# Changing a nanobody against a molybdopterin synthase subunit

Our target was the molybdopterin synthase sulfur carrier subunit from Corynebacterium.

Target sequence: MRPITVRFFAAAADAAGTSETTLEIPENAQLAEALDLLEQRFPSLASIHPHCTVFINDAHTENQDLSDARTMDILPPFAGG

Starting nanobody, numbered sequentially along the chain: QVQLVESGGGLVQPGGSLRLSCAASGFTFELYSMNWYRQVPGQGLEWVTSITKDGDITYADSVKGRFTVSRDNPKSTVSLQMNSLKPEDTGVYYCMAFTRDEHQDFHWGQGTQVTVSS

Folding the sequences together gives this model.
């Protein structure tokens, strides 16, 4: 288990009740696992999580492997404008 | 006032090409990573490509080899050259800017329609 910094923006921060937290993840965690752990800790995220934009280390990734992840940013669901 | 304005969308036949442009204003463009996303009505948002403030480029597997992203910092623009277009590329294309350096800011454009159809 190792820590990553998770930051929440706008509606995601409202749902989480904070703008930032540290999440403990397995050393070789997959993205889906990390998002599941995050939802377990912040259940209110379940209603918006599937539609949020997620950045890992300041960039979008299709890579499920988080072995080198340090930061995660949870942006609100796309709403335009 | 922050603005991202996309242009260059249109109707094109399969195998054709389009070049999208995103003009930015109201923020320090060179400090932001620039991203293109697309959305088919009734479906979720799909990431297409990113170009970081340092010029590092990544593409979604579905567009690699067909799409080329570039940025012009003096002109505050990011462009997307789309070649060998398929019907699956149809959607509204959104420009998106993201940075951590100015209190973790992000901005979305209004979108431009791309339709690939015979």
């Amino acid at each position: 288990m190792r820590p990553i910094t998770v930051r929440f923006f706008a509606a995601a921060a409202d749902a989480a009740g904070t703008s930032e937290t540290t999440l403990e993840i397995p050393e070789n965690a997959q993205l889906a696992e990390a998002l599941d752990l995050l939802e377990q800790r912040f259940p209110s995220l379940a209603s918006i999580h599937p539609h949020c934009t997620v950045f890992i280390n300041d960039a979008h990734t299709e890579n499920q492997d988080l072995s080198d992840a340090r930061t995660m940013d949870i942006l609100p669901p796309f709403a335009g404008g | 006032q922050v603005q991202l304005v996309e242009s260059g969308g249109g109707l094109v036949q399969p195998g054709g090409s389009l070049r999208l442009s995103c003009a930015a204003s109201g923020f320090t463009f060179e400090l932001y990573s620039m991203n293109w996303y697309r959305q088919v009505p009734g479906q979720g948002l799909e990431w297409v490509t990113s170009i970081t403030k340092d010029g590092d480029i990544t593409y979604a597997d579905s567009v690699k080899g067909r799409f080329t992203v570039s940025r012009d910092n003096p002109k505050s623009t990011v462009s997307l050259q789309m070649n060998s277009l398929k019907p699956e590329d149809t959607g509204v294309y959104y420009c998106m800017a993201f940075t951590r350096d100015e209190h973790q800011d992000f901005h979305w454009g209004q979108g431009t329609q791309v339709t690939v159809s015979s």

Every structure here was computed, and every effect comes from a model's assessment of the interface rather than from measurement.

## Step 1: F98K, E102P and F106Y

We began with three mutations in the binder's CDR3. Phe98 lay against the target's Phe9, Phe55, Asp73 and Leu75, Phe106 touched its Phe9, Leu75 and Pro76, and Glu102 had no steady partner. With all three mutations, the complex was predicted to be far more stable, and this became the working design.

The binder shifted its pose. Lys98 kept the old contacts and added a salt bridge to Asp73, plausibly because lysine offers a greasy stem with a charged tip. Pro102 settled against the target's Arg7, Phe9 and Ser19, while Tyr106 reached its Phe78. This step alone could not divide the credit.

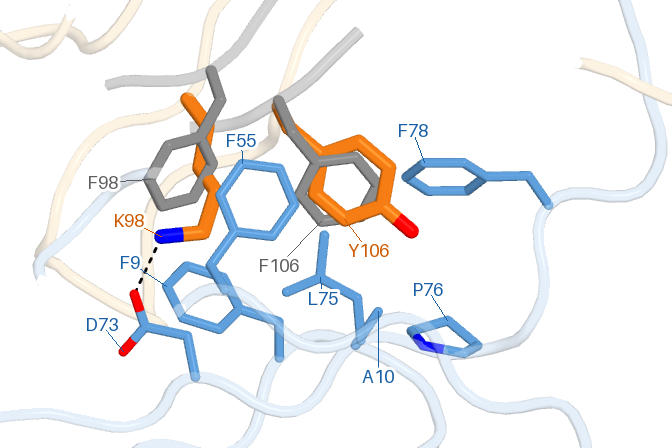
F98K and F106Y near the target's Phe9, Phe55, Asp73 and Leu75, with old side chains gray, new ones orange and target residues blue. Each close-up shows one of several predicted models, with close polar atoms joined by dashes; the text goes by what most predictions agree on, which may be fewer bonds.

## Step 2: T52P

The binder's Thr52, in CDR2, rested on the target's loop residues Asp58 and Ala59. In the T52P variant, the modelled association was stronger, so we carried it forward.

Proline touched the same two residues. Its ring may have steadied CDR2, though the contacts did not explain the gain.

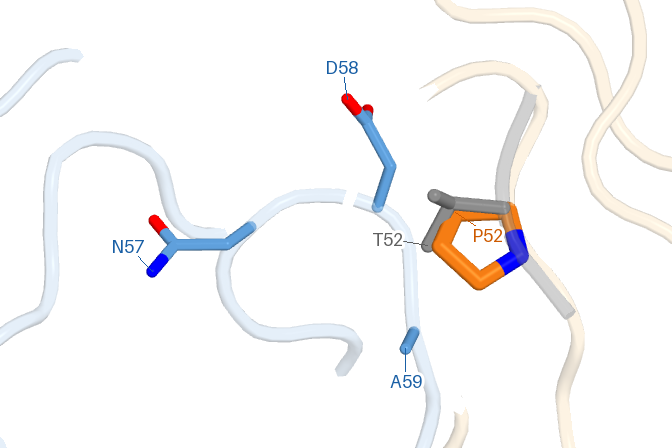
T52P beside the target's Asn57, Asp58 and Ala59.

## Step 3: D54S, D101A and Y106T

The binder's Asp54 sat near the target's like-charged Asp58, Asp101 grazed its Phe9, and Tyr106 lay across its Phe9, Leu75 and Phe78. Of the working design and this variant, the better predicted binder was the working design, by far.

The model found no reliable placement for the variant. Losing a broad ring from a hydrophobic patch could have hurt, but so could either other mutation.

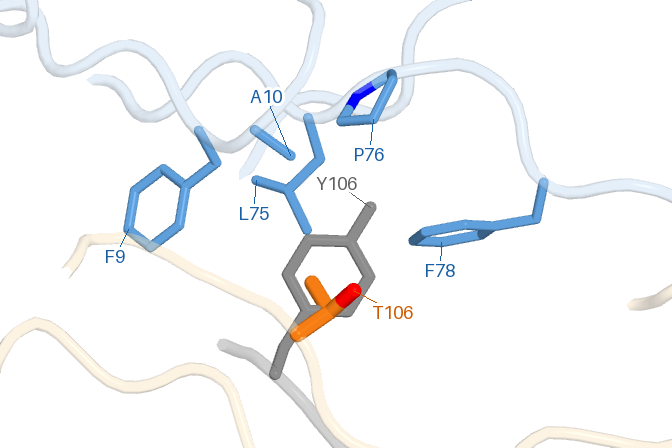
Y106T with the target's Phe9, Leu75, Pro76 and Phe78.

## Step 4: S50Q, P52T and R100N

In CDR2, Ser50 touched the target's Ala59 and hydrogen-bonded to its His60 backbone, while Pro52 met its Asp58 and Ala59. In CDR3, Arg100 formed a salt bridge with that Asp58, leaned on the target's Arg7 and bonded to it through the backbone. The variant was expected to bind much less avidly than the working design.

No convincing pose emerged. The variant had undone a helpful proline, removed a charge and enlarged a small interface residue, leaving several suspects.

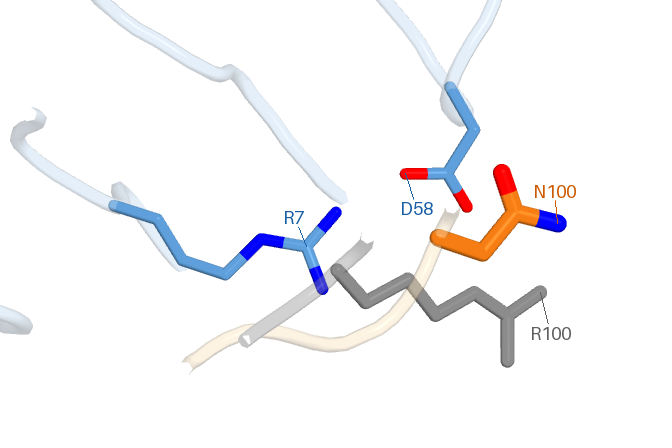
R100N next to the target's Arg7 and Asp58.

## Step 5: D101S

Here only the binder's Asp101 changed, a residue that just brushed the target's Phe9. After D101S, the binder was predicted to hold on far more loosely.

Serine found no steady partner. The binder's Lys98 gained a salt bridge to the target's Asp58, but framework residues Tyr37 and Leu45 lost the target's Phe78. Perhaps the aspartate had been shaping CDR3.

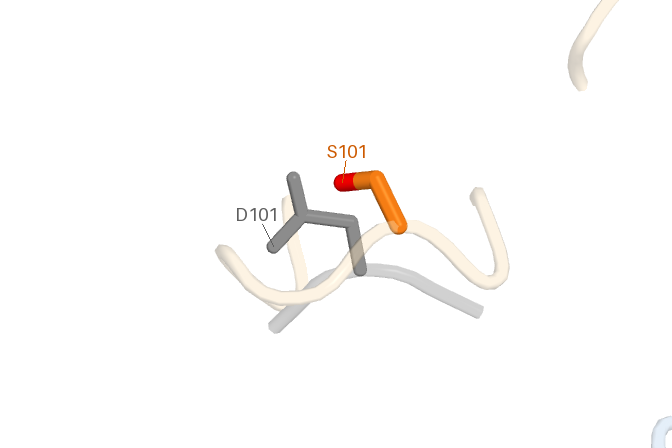
D101S, with no target residue close enough to draw.

## Step 6: D56L

Asp56, in the binder's CDR2, made only glancing contact with the target's Ala59. The D56L variant's predicted affinity stayed about level, and we kept the working design.

Leucine was equally peripheral, presumably with little surface to bury. A new hydrogen bond from the binder's His103 to the target's Ser19 brought no evident benefit.

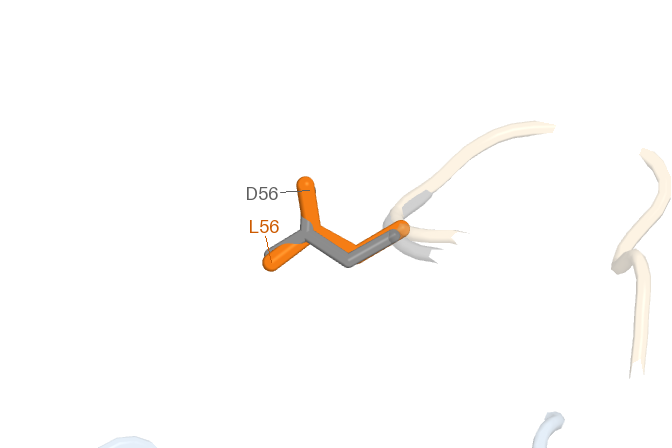
D56L, with no target residue within drawing range.

## Step 7: S50E, P102T and Y106G

These mutations replaced the binder's Ser50, at the target's Ala59 and His60; Pro102, at its Arg7, Phe9 and Ser19; and Tyr106, at its Phe9, Leu75 and Phe78. Together they were predicted to make the complex far less stable.

The model could not place the binder with confidence. Glycine removed a whole ring, and glutamate brought charge near an already acidic loop, but neither could be singled out.

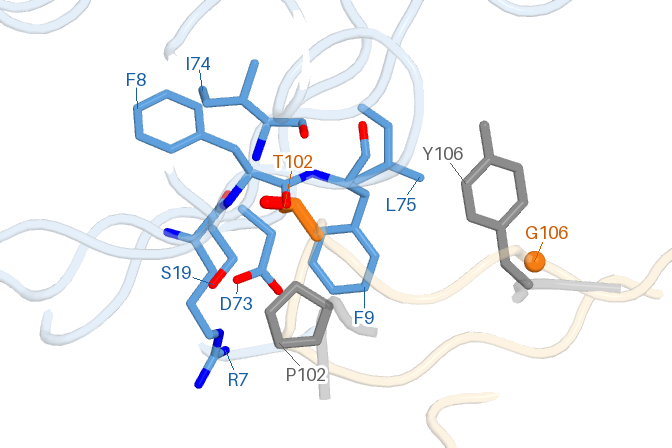
Y106G and P102T, laid onto the earlier design's pose, near the target's Arg7, Phe9, Ser19 and Leu75.

## Step 8: P102V

This time the binder's Pro102, nestled against the target's Arg7, Phe9 and Ser19, changed alone. With valine there, the computed interaction was much weaker than in the working design.

Valine made no lasting contact. The binder's Gln104 moved onto Arg7, while its Ser33 and Pro52 lost the target's Asp58. A similarly sized nonpolar side chain was not enough, suggesting that proline's backbone constraint mattered.

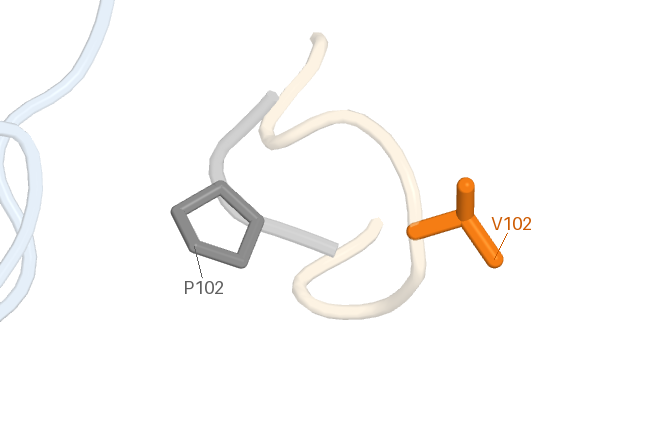
P102V, with the old binder laid onto the new pose and no target residue near enough to draw.

## Step 9: P102E

This mutation returned the binder's Pro102, with those same three partners, to the original glutamate. Between the two designs, the predictions strongly favored the working design.

Glutamate did not engage the target, even with a positive Arg7 available, and the binder's Gln104 again took up contacts there. The reversal isolated proline as valuable in this design, probably for holding CDR3 in shape.

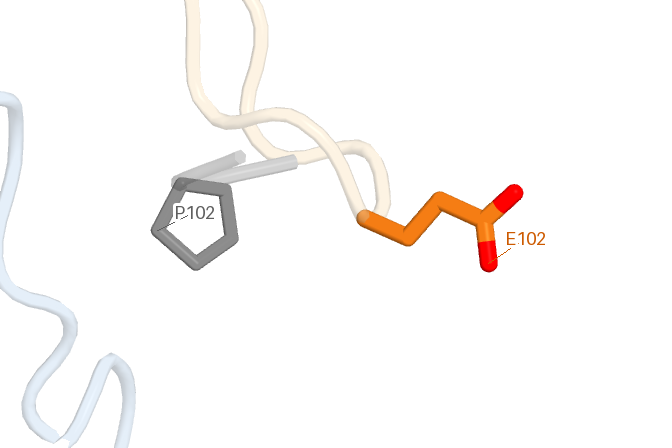
P102E, with the old binder laid onto the new pose and no target residue in range.

## Step 10: S50L

The binder's Ser50 touched the target's Ala59 and bonded to its His60 backbone. The S50L variant was expected to bind far less avidly than the working design.

It had no dependable pose. Leucine cannot make the hydroxyl's hydrogen bond, and its bulk may have crowded the target's loop.

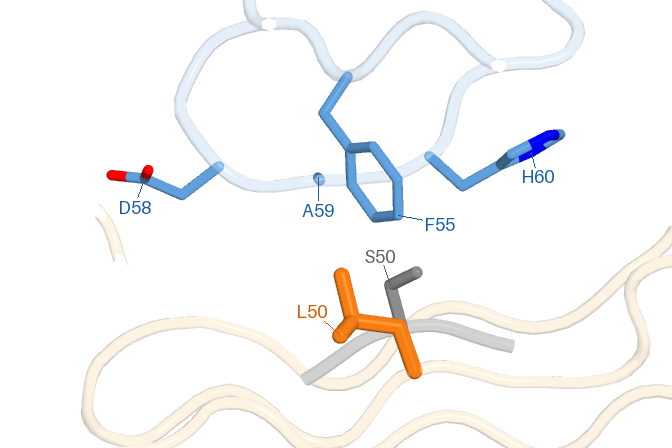
S50L among the target's Phe55, Asp58, Ala59 and His60.

## Step 11: R100F

The binder's Arg100 lay along the target's Arg7 and paired with its Asp58. After R100F, the modelled grip was much looser.

The backbone hydrogen bond to Arg7 survived, but the side-chain contacts vanished. Although the binder's Lys98 picked up Asp58, that apparently could not replace arginine's packing and salt bridge.

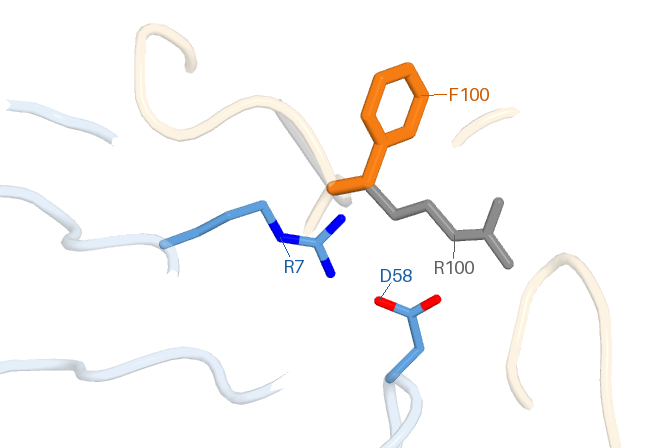
R100F beside the target's Arg7 and Asp58.

## Step 12: S50N

We returned to the binder's Ser50, at the target's Ala59 and His60, with asparagine. Predicted affinity sank far below that of the working design.

Again the model offered no trustworthy complex. Asparagine can form hydrogen bonds, so polarity alone was insufficient, and serine's small size probably counted too.

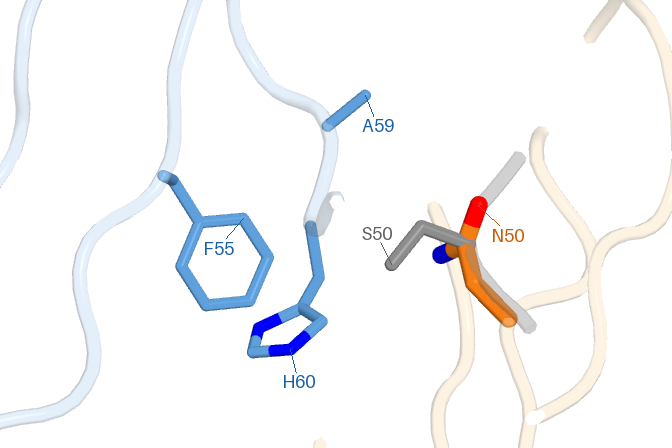
S50N near the target's Phe55, Ala59 and His60.

## Step 13: T99S

Thr99, in the binder's CDR3, only skimmed the target's Phe9. With T99S, the complex was predicted to be more stable, and this became the working design.

Serine's contact was just as faint. The binder's Lys98 added a salt bridge to the target's Asp58, and the charge of its Arg100 no longer crowded the target's Arg7. Dropping a methyl group may have let the loop adjust, but that bridge had also appeared in losing variants and could not be the whole explanation.

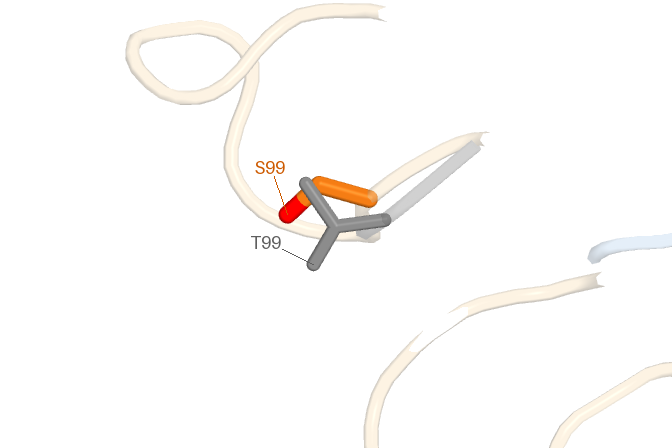
T99S, with no target residue close enough to show.

## Step 14: N35Y, S50V and D105K

The binder's Asn35, in CDR1, rested on the target's Phe55, Ser50 met its Ala59 and His60, and Asp105, in CDR3, brushed its Phe9 and Ala10. In this variant, predicted binding was weaker than in the working design.

Tyr35 kept Phe55 and gained a hydrogen bond to the target's Asp58 backbone, while the binder's Ser33 lost its own. Val50 kept Ala59 without the bond to His60, Lys105 had no steady partner, and the binder's Trp47 slipped off the target's Thr61 and Glu62. Compact valine allowed a pose, at least in this company, and the loss could not be assigned to one mutation.

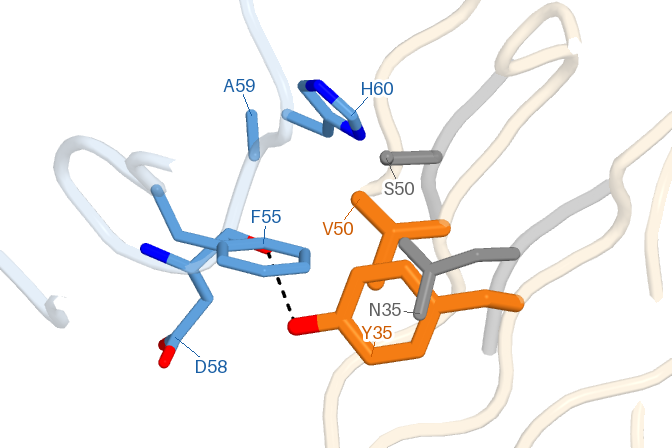
S50V and N35Y with the target's Phe55, Asp58, Ala59 and His60.

## Step 15: R100K, P102F and D105Y

In CDR3, Arg100 engaged the target's Arg7 and Asp58, Pro102 covered its Arg7, Phe9 and Ser19, and Asp105 grazed its Phe9 and Ala10. Of the two designs, the working design was by far the better predicted binder.

Lys100 still touched Asp58, but lost the salt bridge and the packing against Arg7. Both new rings barely reached the target. Losing the proline might have been enough, though nothing here isolated it.

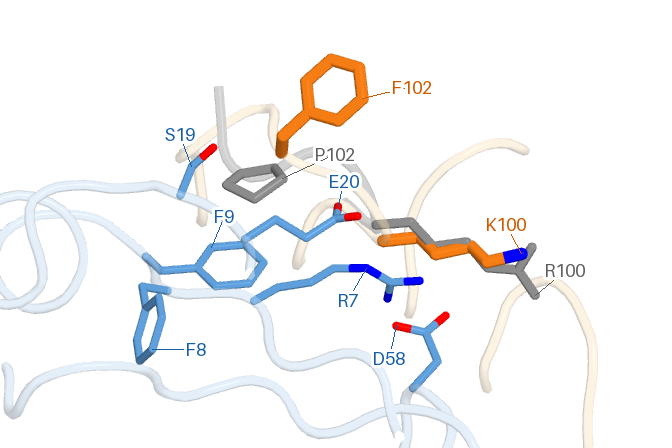
R100K and P102F near the target's Arg7, Phe9, Ser19 and Asp58.

## Step 16: D101S

The binder's Asp101, still only brushing the target's Phe9, became serine again, now with Ser99 in place. The variant was expected to bind less avidly than the working design, though the drop was smaller than before.

The contacts were essentially unchanged and offered no explanation, leaving an indirect role in loop shape as a guess.

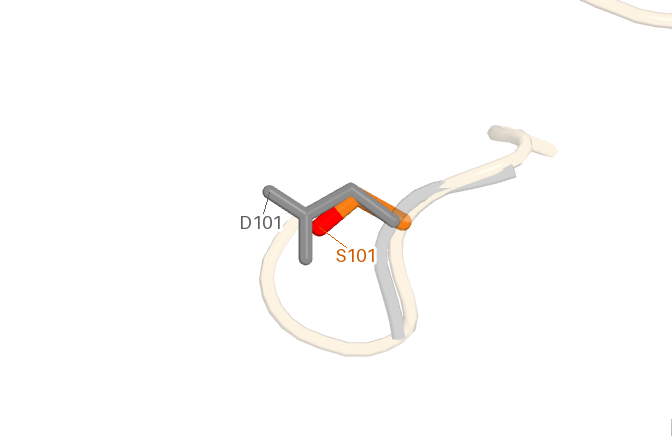
D101S, with no target residue near enough to appear.

## What the target wanted

The best design came from step 13 and carried T52P, F98K, T99S, E102P and F106Y. Its modelled interface was confident, and it was predicted to bind far better than the starting nanobody.

Final sequence: QVQLVESGGGLVQPGGSLRLSCAASGFTFELYSMNWYRQVPGQGLEWVTSIPKDGDITYADSVKGRFTVSRDNPKSTVSLQMNSLKPEDTGVYYCMAKSRDPHQDYHWGQGTQVTVSS

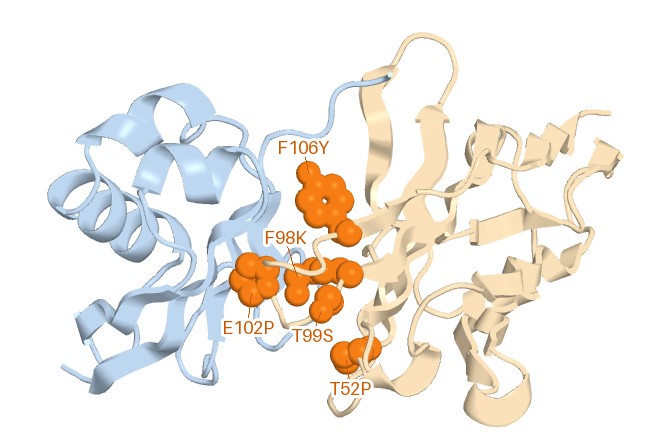
The whole final complex, with the target pale blue, the binder pale orange and side chains that differ from the start as orange spheres.

Against the target's strands, the predictions favored a CDR3 combining packing with positive charge. The binder's Lys98 crossed a hydrophobic patch and paired with the target's Asp73 and Asp58, Arg100 spanned its Arg7 and Asp58, and Pro102 rested on its Arg7, Phe9 and Ser19. Aromatic Tyr106 covered the target's Phe9, Leu75, Pro76 and Phe78, although neither it nor Lys98 was tested alone. The binder's Tyr37, Leu45, Met96 and Trp108 also gathered around Phe78.

Along the target's loop from Asp58 to His60, the predictions favored compact binder residues: a small hydroxyl at position 50 and proline at 52. They argued against enlarging the binder's Ser50 or replacing its Arg100 or Pro102. Even at the edge of the interface, they preferred serine at binder position 99 and aspartate at 101, so a residue with little contact was not necessarily free to change.